# Side-chain preferences at an antibody–ferredoxin interface

A glutamate on a short helix marked this site, lying within reach of both antibody chains and of both acidic and basic side chains. It belonged to the target, a bacterial 4Fe-4S ferredoxin-type domain-containing protein. All structures and binding effects described here came from computation, not measurement.

Target sequence: MVMKKFPKITINEQWCKSCEICVEFCPKKVFDMGRFYPVVARPEDCIDCKLCEKLCPDFAITVTSPKET

Starting antibody Fv: VH: QVQLVQSGAEVKKPGSSVKVSCKASGGNFRRRDIHWVRQAPGQGLEWMGIIVPMVGFAYYNQRFKGRVTITADESTSTAYMELSSLRSEDTAVYYCARTIRLSRYRDNGFVWGQGTLVTVSS VL: DIVMTQTPLSLSVTPGQPASISCRSSQSLLLGDGISLLHWYLQKPGQSPQLLIYEGSNRYSGVPDRFSGSGSGTDFTLKISRVEAEDVGVYYCMQAWQVERTFGQGTKLEIK

Binder residues are labelled heavy or light and numbered sequentially along each chain. Each round compared one edit with the reference, the best design up to that point.

## Light-chain loops and heavy CDR-H2

In round 1, light Trp97Phe, taken on its own, was predicted to be binding-neutral. The CDR-L3 tryptophan had rested against target Lys28 and Lys29, with a backbone hydrogen bond to the latter. Phenylalanine only grazed target Pro27 and Lys29, so the contacts did not explain the tolerance. Tryptophan was retained.

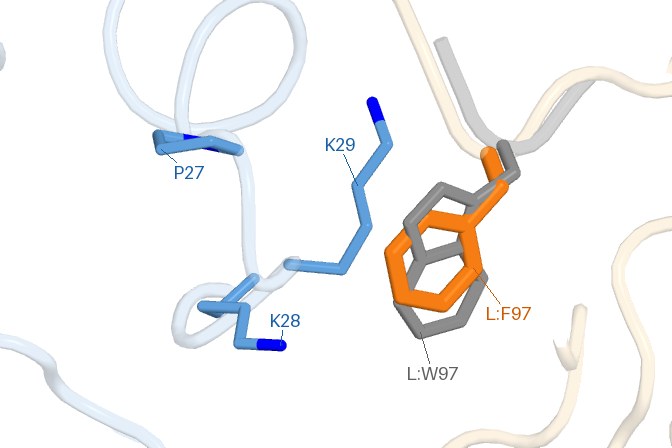
Light Trp97Phe, with the old side chain gray, the new one orange, and target Pro27, Lys28 and Lys29 blue. Only one of the repeated predictions is pictured each time, with dashes for its possible hydrogen bonds; some don't hold up in repeat predictions, and the text doesn't count them.

The round 2 binder, with light Leu31Asp, was predicted to underperform the reference by a wide margin. Leucine in CDR-L1 had lain against target Lys29 and Arg42, whereas the variant could not be placed reliably. Despite their charge, these target residues probably offered their hydrocarbon stems, which suit leucine better than a short carboxylate.

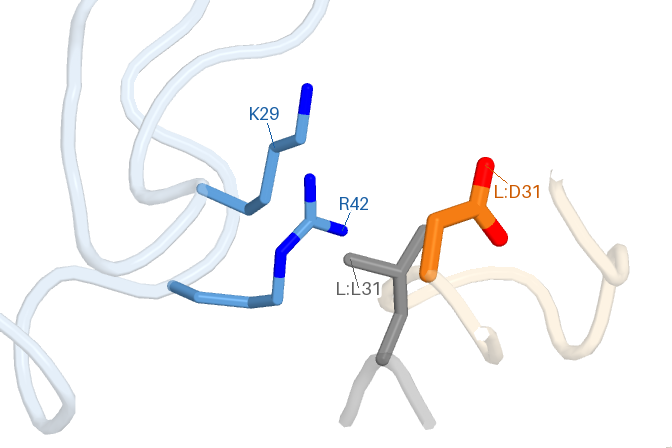
Light Leu31Asp beside target Lys29 and Arg42.

Once heavy Phe57Leu was introduced in round 3, binding was expected to decrease. The CDR-H2 ring had covered the helical target residues Ile21 and Phe25. No dependable pose emerged with leucine, which may have been too small for this hydrophobic patch.

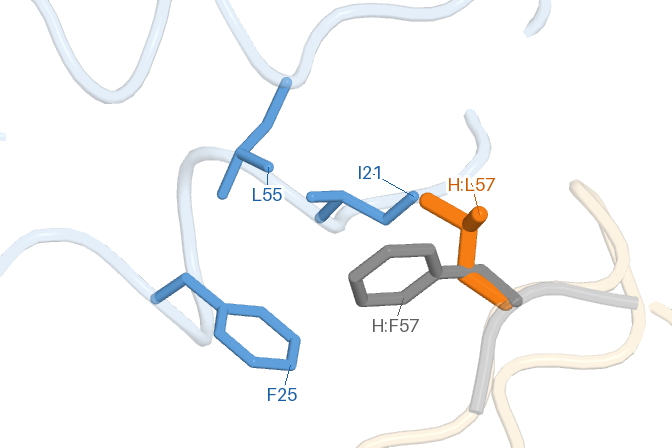
Heavy Phe57Leu, overlaid on the reference pose, with target Ile21, Phe25 and Leu55.

Round 4 considered light Trp97Tyr, which tended to worsen predicted binding. The pose became uncertain, leaving the fate of the contacts with target Lys28 and Lys29 unknown. Because phenylalanine had been tolerated, the added hydroxyl was a likelier cause than the smaller ring.

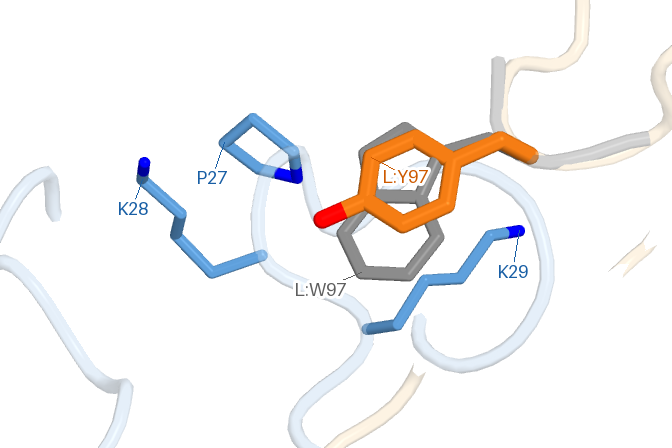
Light Trp97Tyr, overlaid on the reference pose, with target Pro27, Lys28 and Lys29.

For heavy Met54Leu, in round 5, the computed standing was far below the reference. Methionine in CDR-H2 had followed the target loop across Lys17, Ser18 and Cys19, and its replacement gave no trustworthy complex. Leucine is also hydrophobic, so methionine's flexible, unbranched shape probably mattered.

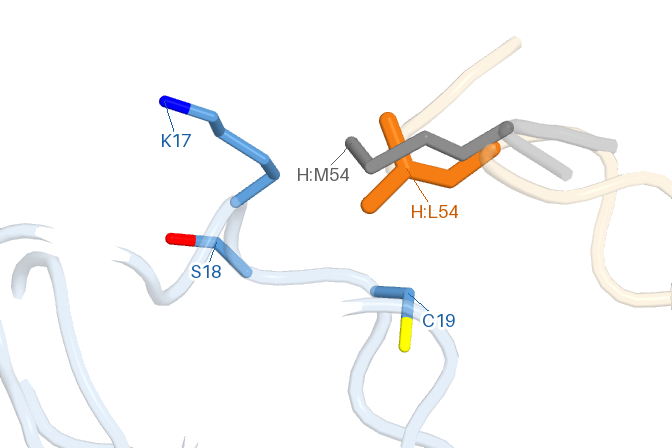
Heavy Met54Leu, overlaid on the reference pose, with target Lys17, Ser18 and Cys19.

## Heavy CDR-H3 and neighboring loops

Taken alone in round 6, heavy Tyr105Trp appeared to disfavor modelled binding. Tyrosine in CDR-H3 had lain along target Asp32, Met33 and Gly34. The bulkier indole may have fitted this strand poorly, although the variant's placement was too uncertain to show it.

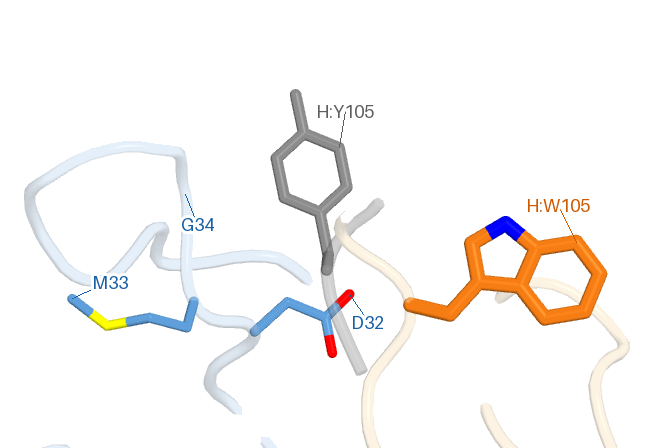
Heavy Tyr105Trp, overlaid on the reference pose, with target Asp32, Met33 and Gly34.

The round 7 binder, with heavy Met54Asp, was predicted to fall far short of the reference. No convincing pose replaced the one in which methionine met target Lys17, Ser18 and Cys19. Aspartate presumably lacked the reach and nonpolar surface to cover that loop.

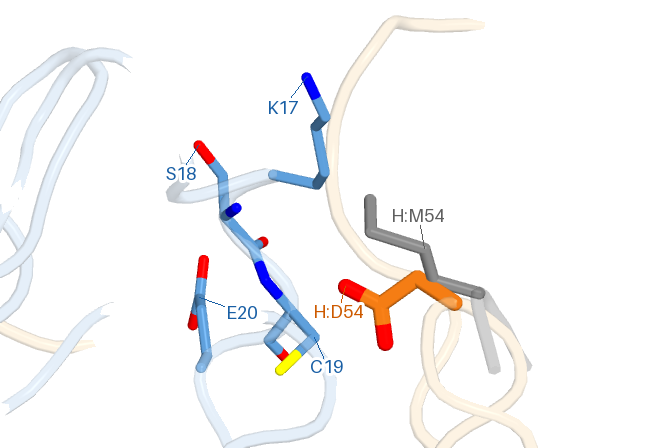
Heavy Met54Asp, overlaid on the reference pose, with target Lys17 through Glu20.

With heavy Tyr105Arg in round 8, binding was expected to stay level. Arginine gave up packing against target Met33 and Gly34 but kept touching target Asp32 and formed a salt bridge with it. It also approached target Arg42, so gains and penalties may have cancelled. The reference was unchanged.

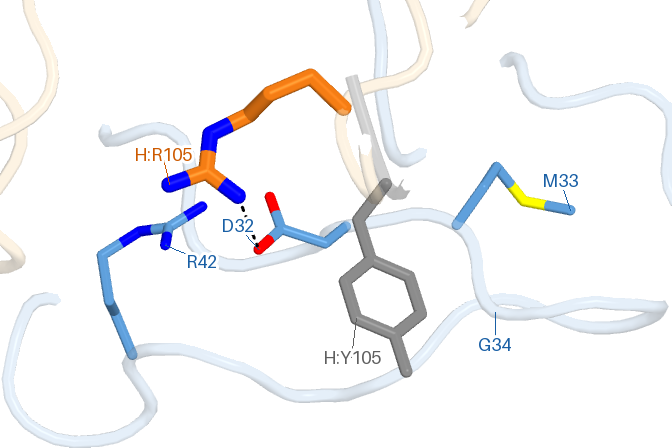
Heavy Tyr105Arg with target Asp32, Met33, Gly34 and Arg42.

Round 9 examined heavy Val55Glu, which sharply worsened predicted binding. Valine in CDR-H2 had only brushed target Cys19, Ile21 and Pro57, yet the variant had no well-defined pose. Placing a charge among these largely nonpolar residues was plausibly costly.

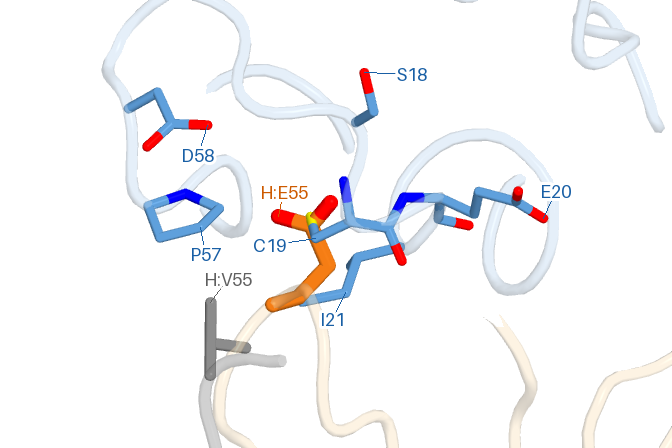
Heavy Val55Glu, overlaid on the reference pose, with target residues including Cys19, Ile21, Pro57 and Asp58.

In round 10, light Arg101Thr ranked far below the reference in predicted binding. This CDR-L3 arginine had formed a salt bridge with target Glu24, the helical glutamate between the chains. Short, neutral threonine cannot supply that pairing, which probably explained why the complex became uncertain.

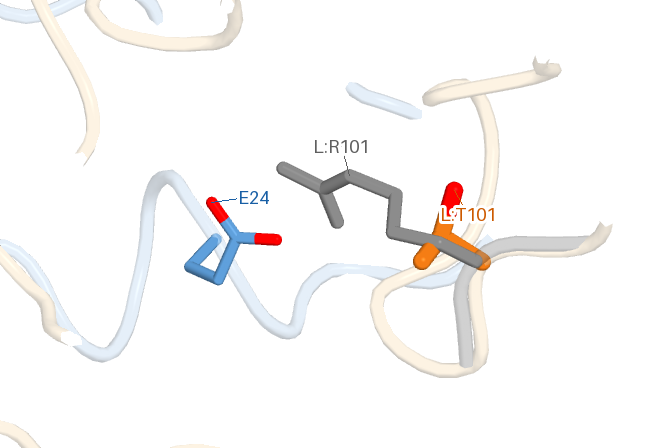
Light Arg101Thr, overlaid on the reference pose, with target Glu24.

By itself, heavy Arg101Lys was predicted to disfavor binding in round 11. The CDR-H3 arginine had paired with target Glu20 and leaned on target Met33. Lysine kept the charge but yielded no reliable pose, suggesting a role for arginine's broad, hydrogen-bonding guanidinium group.

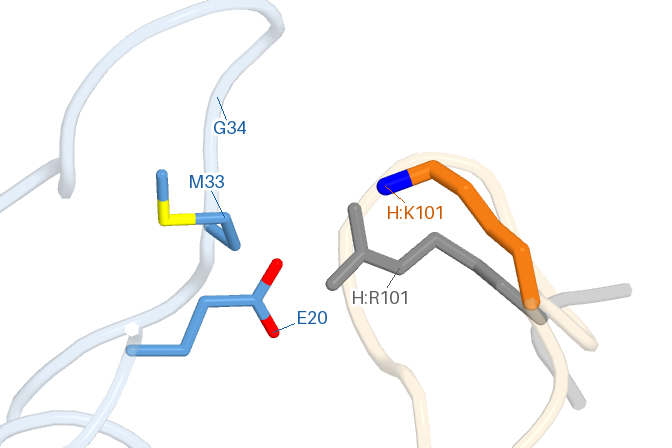
Heavy Arg101Lys with target Glu20, Met33 and Gly34.

The round 12 binder, with heavy Tyr105Asn, was predicted to match the reference and was not carried forward. Its packing narrowed to target Asp32, and its backbone hydrogen-bonded to that of target Met33. Elsewhere, heavy Val52 lost contact with target Cys19. An aromatic ring thus seemed dispensable at heavy position 105.

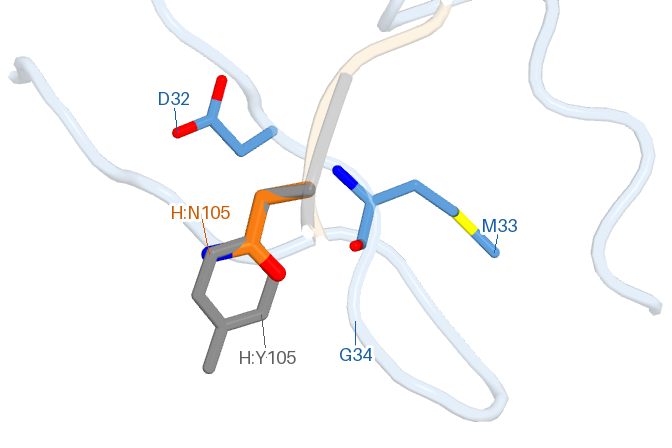
Heavy Tyr105Asn with target Asp32, Met33 and Gly34.

Once heavy Val55Tyr was made in round 13, binding was expected to remain about the same. Tyrosine replaced valine's glancing contacts with packing against target Cys19 and Pro57 and a hydrogen bond to target Asp58. There was apparently room for a large neutral residue, but the extra contacts brought no clear benefit, and valine stayed.

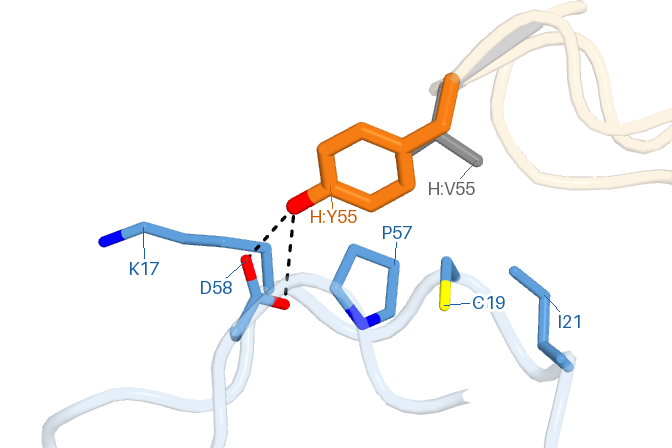
Heavy Val55Tyr with target Lys17, Cys19, Ile21, Pro57 and Asp58.

## Around the target's helices and adjoining loops

Round 14 considered heavy Asp33Asn, which tended to improve predicted binding. The CDR-H1 aspartate had sat close to the like charge of target Glu24. Asparagine, similar in size but neutral, made only marginal contact there, so relief of repulsion was the likely benefit. This variant became the reference.

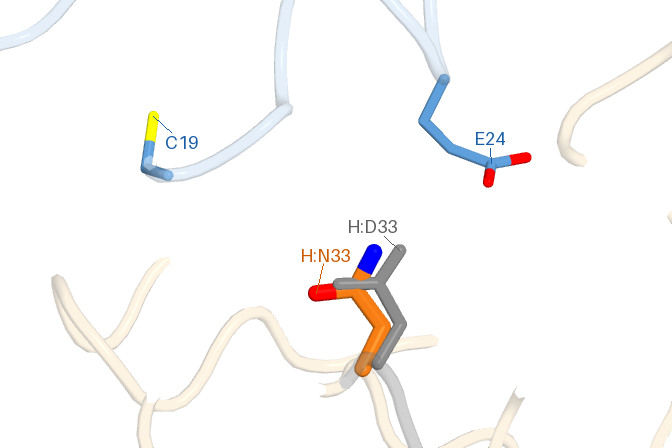
Heavy Asp33Asn with target Cys19 and Glu24.

For light Gly32Arg, in round 15, the computed standing was above the new reference. Glycine in CDR-L1 had scarcely reached target Arg42. Arginine extended along target Arg42 and Glu44 and formed a salt bridge with target Asp45, apparently exploiting an unused acidic patch. The edit was kept alongside heavy Asp33Asn.

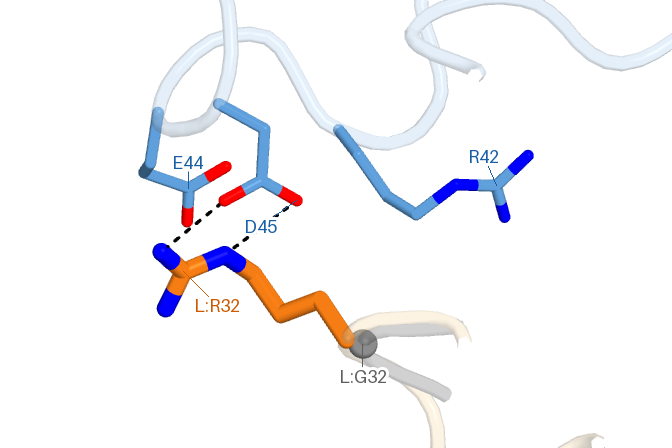
Light Gly32Arg with target Arg42, Glu44 and Asp45.

Applied on its own to this updated reference in round 16, heavy Met54Asp appeared to disfavor modelled binding. Aspartate kept contact with target Cys19 but lost target Lys17 and Ser18. Heavy Phe57 gained contact with target Leu55, while light Trp97 lost its packing against target Lys28 and a hydrogen bond to the backbone of target Pro27. The shorter side chain seemed to uncover the loop and shift the wider interface, and methionine was retained.

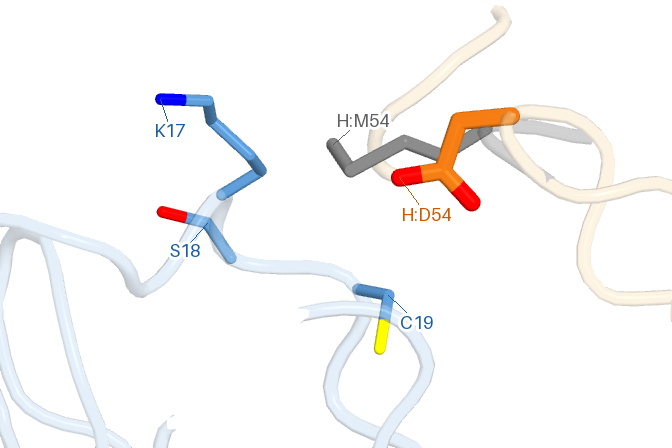
Heavy Met54Asp with target Lys17, Ser18 and Cys19.

The round 17 binder, with heavy Asp107Arg, was predicted to outbind the reference. In the reference, this CDR-H3 aspartate lay near target Glu20, and arginine turned that like-charge encounter into a salt bridge, the probable source of the gain. Heavy Asn33 also acquired a hydrogen bond to the backbone of target Cys19, while heavy Met54 lost contact with target Ser18 and heavy Tyr105 with target Gly34. The edit was kept.

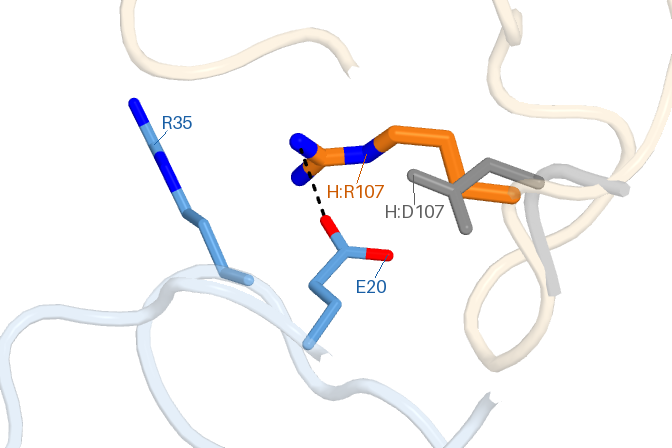
Heavy Asp107Arg with target Glu20 and Arg35.

## The whole interface

The best design overall carried heavy Asp33Asn + light Gly32Arg + heavy Asp107Arg, and its predicted binding ranked far above that of the start. Its interface was modelled with confidence.

Final sequence: VH: QVQLVQSGAEVKKPGSSVKVSCKASGGNFRRRNIHWVRQAPGQGLEWMGIIVPMVGFAYYNQRFKGRVTITADESTSTAYMELSSLRSEDTAVYYCARTIRLSRYRRNGFVWGQGTLVTVSS VL: DIVMTQTPLSLSVTPGQPASISCRSSQSLLLRDGISLLHWYLQKPGQSPQLLIYEGSNRYSGVPDRFSGSGSGTDFTLKISRVEAEDVGVYYCMQAWQVERTFGQGTKLEIK

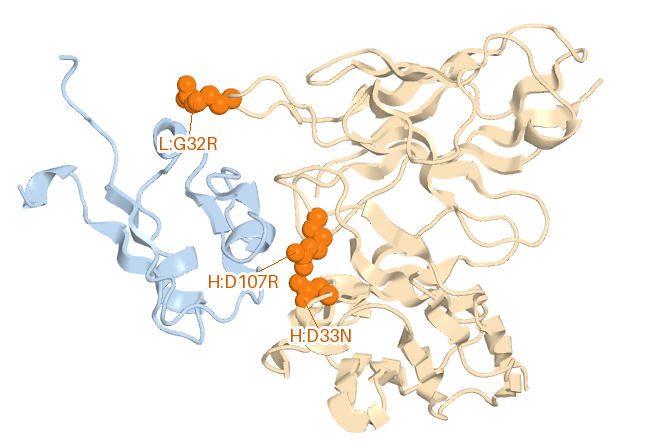
The whole final complex, with the target pale blue, the binder pale orange and side chains that differ from the start as orange spheres.

The predictions favored arginine opposite the target's acidic residues: light Arg101 at target Glu24, heavy Arg107 at target Glu20 and light Arg32 at target Asp45. Heavy Arg101 was preferred to lysine, although in the final model it hydrogen-bonded to the backbone of target Met33 and Gly34 instead of pairing with target Glu20. Neutral asparagine was favored over aspartate at heavy position 33. Salt bridges from heavy Arg106 to target Asp32 and from light Asp33 to target Arg42 persisted but were not tested.

For packing, the predictions favored flexible methionine at heavy 54, phenylalanine at heavy 57, leucine at light 31, and tryptophan or phenylalanine, but not tyrosine, at light 97. Heavy 55 accepted valine or tyrosine, and heavy 105 accepted tyrosine, arginine or asparagine, but not tryptophan. Above all, the predictions argued against acidic side chains near target Glu20 and Glu24 or at the packing positions heavy 54, heavy 55 and light 31.